Engineer: The target is a SAM domain-containing protein from Rhizophagus, possibly just one domain of it: MSSSASTSTDPLFEEVKGYSTEQLITYLQTKIFNFKENDFTILRNQRINGQAIVTMTQKEFSNPPFNFIYELARNLSNLIARLNNQNTSYKCLD

The starting design is a 66-residue minibinder: PFTPEERAEIYENHKSNIEFILRLYLTEQPELLAEMREAARELGQSELFEAFLEIVEELRARRAAQ

Modelled complex:
Amino acid sequence: MSSSASTSTDPLFEEVKGYSTEQLITYLQTKIFNFKENDFTILRNQRINGQAIVTMTQKEFSNPPFNFIYELARNLSNLIARLNNQNTSYKCLD
Amino acid sequence: PFTPEERAEIYENHKSNIEFILRLYLTEQPELLAEMREAARELGQSELFEAFLEIVEELRARRAAQ
Repeated sequence: MSSSASTSTDPLFEEVKGYSTEQLITYLQTKIFNFKENDFTILRNQRINGQAIVTMTQKEFSNPPFNFIYELARNLSNLIARLNNQNTSYKCLD
Repeated sequence: PFTPEERAEIYENHKSNIEFILRLYLTEQPELLAEMREAARELGQSELFEAFLEIVEELRARRAAQ
């Protein structure tokens, strides 16, 4: 078996929106390995879940209370954009 | 390579991620490990990711010696 169906390893946008904070953190660990413990602590303290994170912008991640460094904020914003692409079919979002 | 002090800081700063990788290793999930390695390469962080793997190997070796 050279490859499985992509849906078995990549959750749908609607599934991510339903994630609890801990489920979200686990998902982020597979996509952005270099989160720091403090970054996860901030997500927990602000009770960011899947529904919240998919609406957040790079600017929000860079500002209080998150204060993520630019590279992390950019990587999160890019991940969120890829999730939105799955929601509207897999072509580029316009 | 990182000094012992730097590796200790890496572990403390990324403990959850390192333990997550250890769990993937112990449950034989090479596809997820490969995805994480590719993500690290795309982020330009391959050196840090390799440090995570070295720490994971040390943890595995300590558990095997018990």

Where do they meet?

Analyst: The binder's first helix lies against the target from Thr26 to Phe40, hydrogen bonding to Gln29, Glu37 and the loop between them. Its second and third helices gather around target Phe33 in that loop. All structures and outcomes here are a model's predictions, plausible but untested by measurement.

Engineer: The first trial changes binder His14 to Ala and Asn17 to Leu, in the first helix. What happens?

Analyst: It ranks far worse than the start, with no reliable placement on the target. His14 hydrogen bonds to the backbone of target Phe35, and Asn17 to target Gln29 and the loop backbone. Neither replacement side chain can do that, which probably explains the loss.

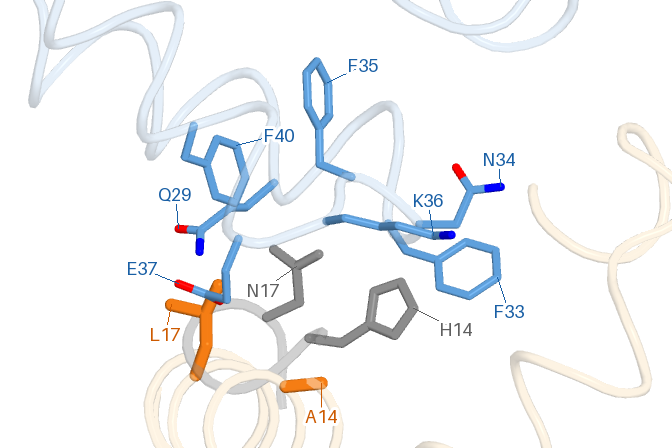
Binder His14 to Ala and Asn17 to Leu on the earlier pose, with old side chains gray, new ones orange, and target residues including Gln29, Phe33 and Phe35 blue. Dashes in these pictures mark polar contacts in a single prediction; only those that persist from model to model count as bonds in the text.

Engineer: What about Phe20 to Ala in the first helix and Met36 to Ala in the second?

Analyst: Computed binding goes up, making this the running best. Phe20 touches target Thr26, Gln29 and Thr30, while Ala20 keeps only Gln29. Position 36 keeps target Thr30 but gives up its packing against Phe33. Binder Asn17 moves its backbone partners from target Phe33 and Phe35 to Gln29 and Ile32, so less bulk may let the helices settle differently.

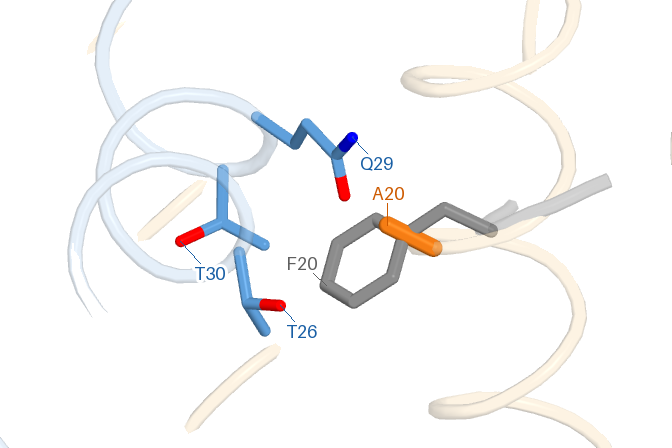
Binder Phe20 to Ala beside target Thr26, Gln29 and Thr30.

Engineer: On that design, how do Pro1 to Met at the tip, Asn17 to Leu, and Gln45 to Met in the third helix fare?

Analyst: They are predicted to be very damaging, leaving the binding mode uncertain. Pro1 has no lasting contact, but Gln45 hydrogen bonds to target Phe33 and Asn34, and Asn17 to the target backbone. Leu17 is a suspect again, though it is not tested alone.

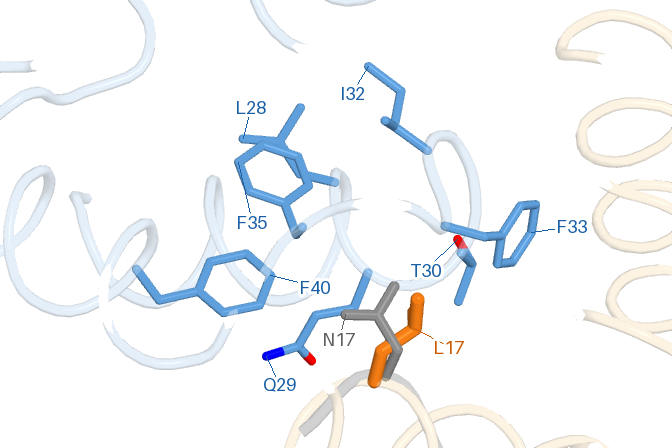
Binder Asn17 to Leu on the earlier pose, near target Gln29, Ile32 and Phe40.

Engineer: And Glu35 to Lys in the second helix, with Leu48 to Glu in the third?

Analyst: Computed binding goes down sharply, and no dependable complex emerges. Glu35 hydrogen bonds to target Thr9 near the negative Asp10, where lysine looks reasonable. Leu48 rests against target Phe33, so a charge beside that ring seems the likelier problem.

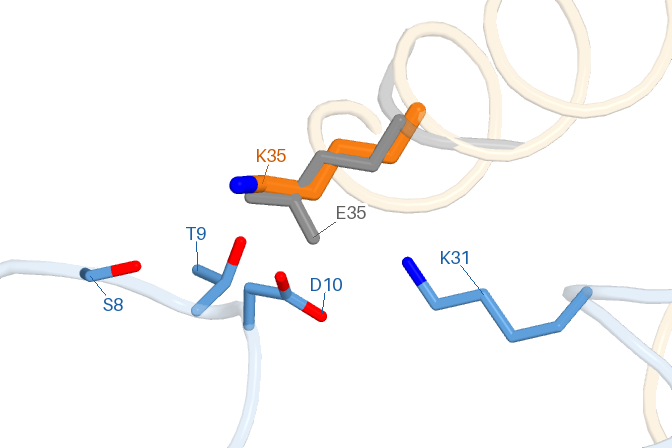
Binder Glu35 to Lys on the earlier pose, near target Thr9 and Asp10.

Engineer: Suppose the second helix takes Glu35 to Gln and Leu43 to Glu, and the third Leu48 to Val.

Analyst: That ranks far worse, with no trustworthy placement. The original residues touch target Thr9, Ile32 with Asn75, and Phe33, respectively. Replacing both leucines may thin the nonpolar cover over the target loop too much.

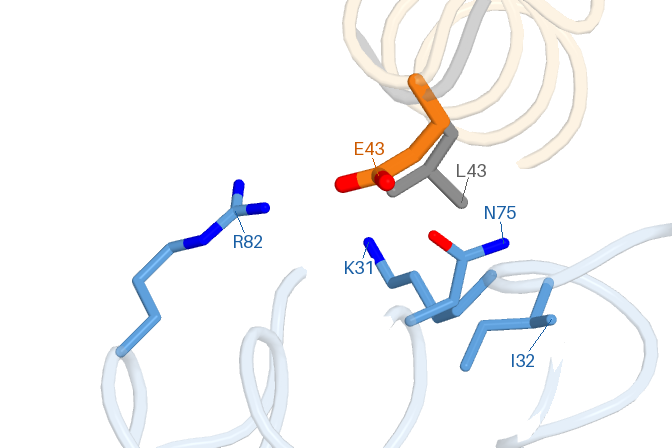
Binder Leu43 to Glu on the earlier pose, near target Ile32, Asn75 and Arg82.

Engineer: What of Glu19 to Arg in the first helix, with Leu43 to Asp?

Analyst: The pair is predicted to improve binding and is carried forward. Asp43 leaves target Ile32, stays against Asn75 and forms a salt bridge with Arg82. Position 19 has no steady partner before or after, so the new charge pair is the likelier cause. The gain comes although binder Gln45 loses target Phe33 and binder His14 loses target Lys36.

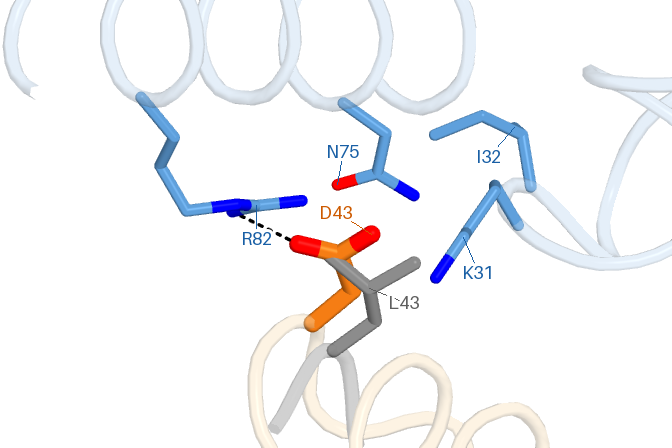
Binder Leu43 to Asp beside target Ile32, Asn75 and Arg82.

Engineer: Next come Asn17 to Gln and Asp43 back to Leu.

Analyst: This ranks worse than the running best. Gln17 keeps the hydrogen bonds to the backbone of target Gln29 and Ile32, but touches Phe33 instead of Phe40. Leu43 regains target Ile32 and loses Asn75 and the Arg82 salt bridge. Either the missing charge or the longer amide could be responsible.

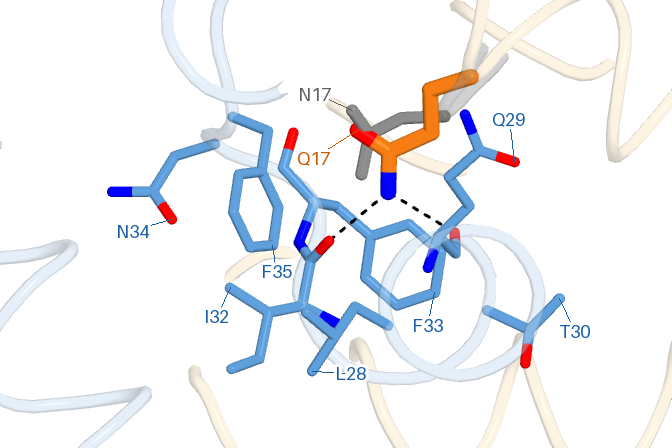
Binder Asn17 to Gln beside target Gln29, Ile32 and Phe33.

Engineer: How about Glu12 to Met, Leu32 to Pro and Gln45 to Met, one in each helix?

Analyst: The design is predicted to bind more tightly and becomes the running best. Met45 keeps glutamine's contact with target Asn34 and also reaches Glu71, while binder Ile21 now meets target Phe33. Position 12 still only grazes target Glu37, and Pro32 loses a faint contact with target Thr9. Better packing around the loop may explain the gain, but no change is isolated.

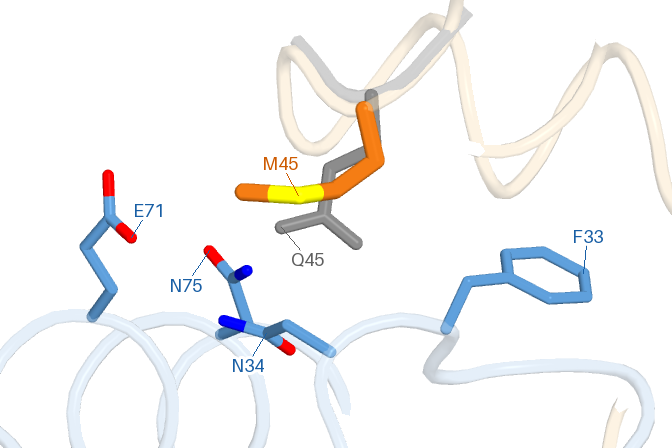
Binder Gln45 to Met beside target Phe33, Asn34 and Glu71.

Engineer: From there, what do Glu35 to Met and, in the third helix, Phe52 to Tyr do?

Analyst: Computed binding goes down a long way. Glu35 has no steady partner by now, whereas Met35 touches target Thr9 and Asp10. Tyr52 keeps the packing against target Phe33 and hydrogen bonds to its backbone, while binder His14 loses its own bond there. The hydroxyl may be displacing the histidine; added contacts need not help.

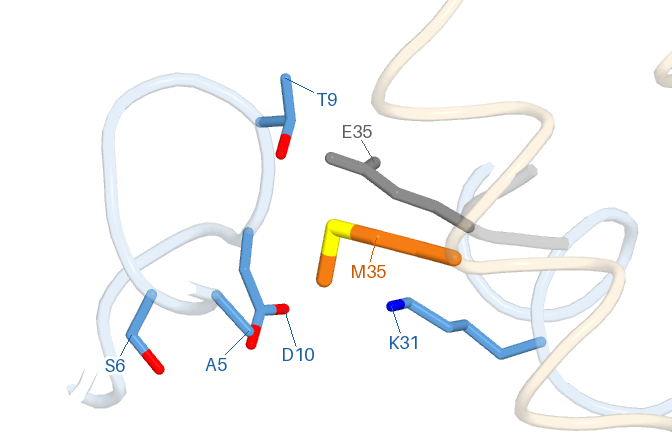
Binder Glu35 to Met beside target Thr9, Asp10 and Lys31.

Engineer: And Ser16 to Lys, Asn17 to Asp and Ala20 to Val, all in the first helix?

Analyst: They are predicted to impair binding severely, with no clear docking position. All three original residues lie against target Gln29, and Ser16 hydrogen bonds to target Glu37. Lysine and valine may crowd this close fit, and aspartate lacks the amide hydrogens that asparagine offers to backbone carbonyls.

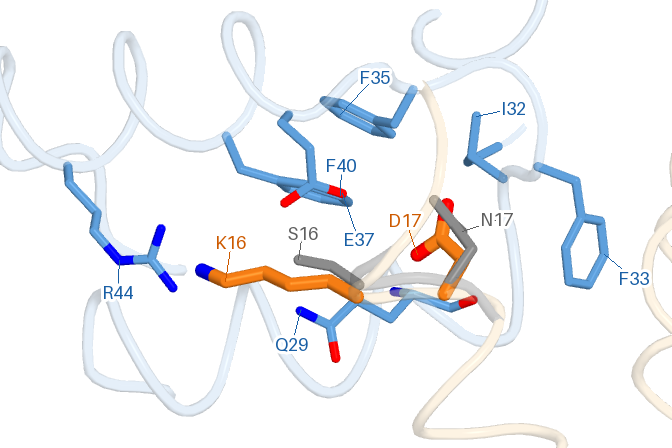
Binder Ser16 to Lys and Asn17 to Asp on the earlier pose, near target Gln29, Glu37 and Phe40.

Engineer: What follows from Glu42 to Leu in the second helix and Phe49 to Asp in the third?

Analyst: The design ranks far worse and cannot be placed reliably. Glu42 forms a salt bridge with target Arg82, and Phe49 leans on target Phe33. The changes remove a matching charge and put an acid by a nonpolar ring, and either could be costly.

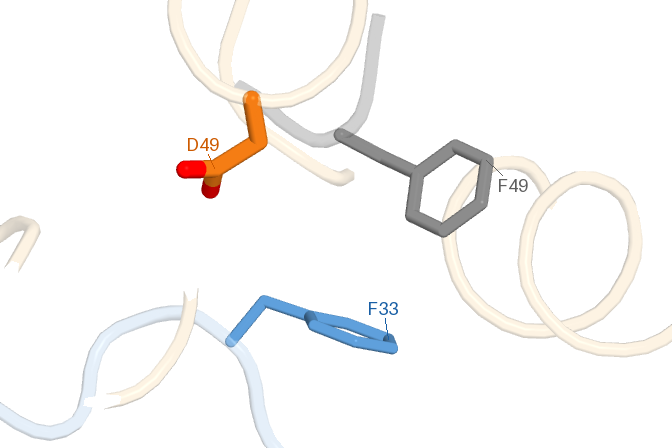
Binder Phe49 to Asp on the earlier pose, near target Phe33.

Engineer: Take Ser16 to Arg, with Ala39 to Ser and Asp43 to Asn in the second helix.

Analyst: It is predicted to bind far more weakly, and its position is unresolved. Arginine may not fit where Ser16 meets target Gln29, Glu37 and Phe40. Ser39 adds a hydroxyl where alanine touches target Lys31, and neutral Asn43 cannot keep the salt bridge to target Arg82.

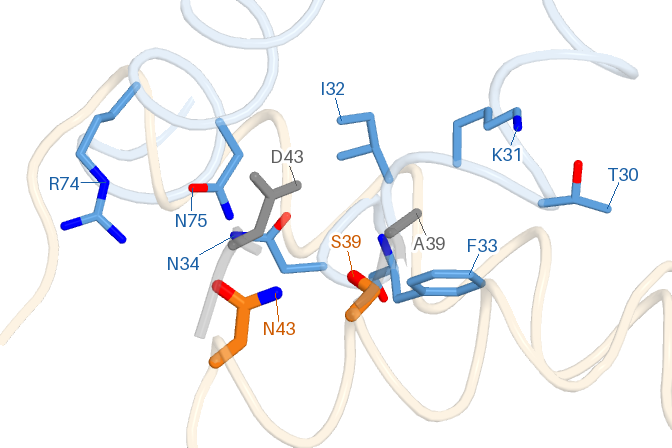
Binder Ala39 to Ser and Asp43 to Asn on the earlier pose, near target Lys31, Ile32 and Asn75.

Engineer: What about Ser16 to Thr, Asp43 to Ser and Met45 to Glu?

Analyst: Computed binding goes down steeply. The old residues reach target Glu37, Arg82 and Glu71, respectively, but none of the new ones holds a steady contact. Binder Ile21, Leu24 and Glu42 lose partners too, suggesting that the whole binder shifts. Repulsion between Glu45 and target Glu71 may contribute.

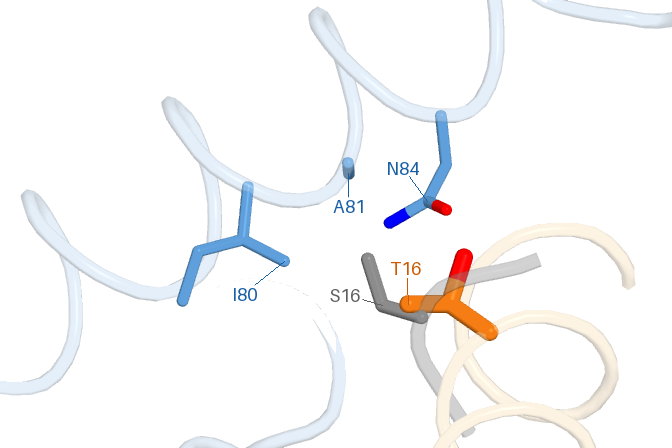
Binder Ser16 to Thr, with the old binder laid onto the new pose, and target Ile80, Ala81 and Asn84.

Engineer: And Ala36 back to Met, with Phe52 to Arg?

Analyst: That is predicted to be highly damaging, with no convincing bound arrangement. Ala36 only brushes target Thr30 and Phe33, while binder Phe52 sits against that same ring. Since the starting design docks with Met36, I suspect the charged Arg52 more, though restored bulk may matter too.

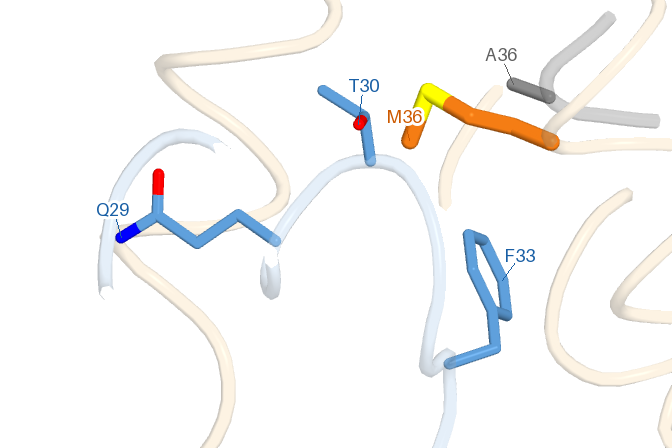
Binder Ala36 to Met beside target Gln29, Thr30 and Phe33.

Engineer: How do Asn13 to Asp, Ile21 to Phe and Arg23 to Lys fare in the first helix?

Analyst: They rank far worse. Asp13 keeps the backbone hydrogen bond with target Glu37 and adds a salt bridge to Lys36. Position 21 still touches target Phe33, and position 23 loses only a marginal contact with target Thr26. The contacts do not explain this result.

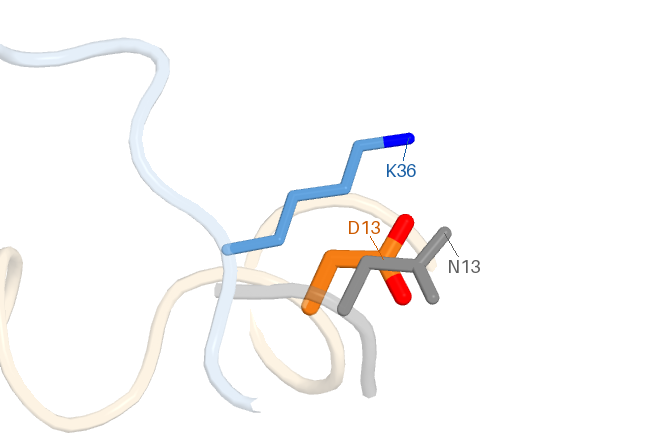
Binder Asn13 to Asp beside target Lys36.

Engineer: What happens with Asn17 to Phe and Met45 to Asn?

Analyst: They are predicted to impair binding greatly, and no settled pose appears. A phenyl ring cannot make Asn17's hydrogen bonds to target Gln29 and Ile32, and may be too large. The shorter Asn45 may also lose methionine's reach across target Asn34 and Glu71.

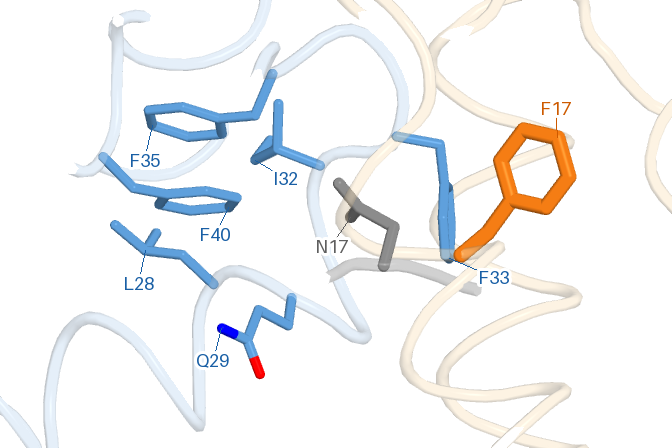
Binder Asn17 to Phe on the earlier pose, near target Gln29, Ile32 and Phe40.

Engineer: And Glu31 to Val with Glu42 to His, in the second helix?

Analyst: Computed binding goes down heavily, leaving the placement in doubt. Glu31 hydrogen bonds to target Ser6, and Glu42 pairs with target Arg82. Valine's side chain cannot hydrogen bond and histidine has no negative charge, so either loss may count.

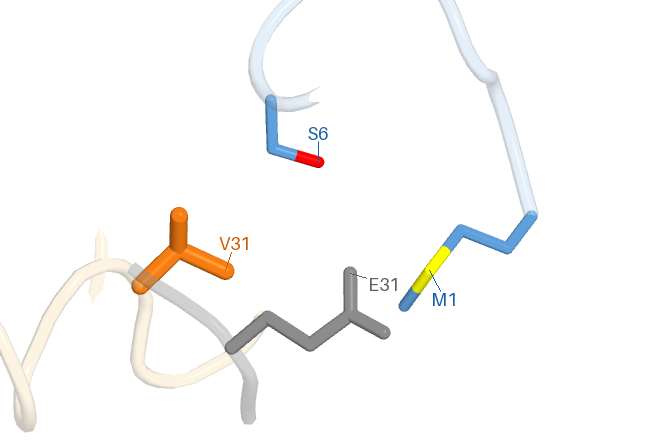
Binder Glu31 to Val on the earlier pose, near target Met1 and Ser6.

Engineer: Which design is best overall?

Analyst: The one from the eighth trial: PFTPEERAEIYMNHKSNIRAILRLYLTEQPEPLAEAREAAREDGMSELFEAFLEIVEELRARRAAQ

It carries Glu12 to Met, Glu19 to Arg, Phe20 to Ala, Leu32 to Pro, Met36 to Ala, Leu43 to Asp and Gln45 to Met. It ranks far better than the start, and its interface is predicted with confidence.

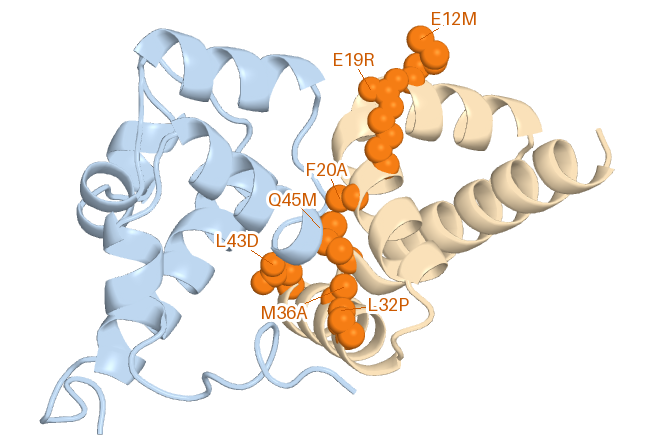
The final complex, with the target pale blue, the binder pale orange, and side chains that differ from the start as orange spheres.

Engineer: So what does this target want from a binder?

Analyst: The predictions favor a nonpolar surround for target Phe33, supplied by binder Ile21, Ala40, Phe49 and Phe52, with Met45 alongside at target Asn34 and Glu71. They favor polar residues on the first helix: His14 and Asn17 bonding to the target backbone, and a small Ser16 holding target Glu37 with help from the backbone of binder Asn13 and Lys15. They also favor alanines at binder positions 20 and 36, and acids at 42 and 43 facing target Arg82.

Every trial combines changes, so the lesson for any single position is an inference. With that limit, the predictions argue against enlarging binder Ser16, replacing Asn17, putting charges at 48, 49 or 52, and removing the acids that pair with target Arg82.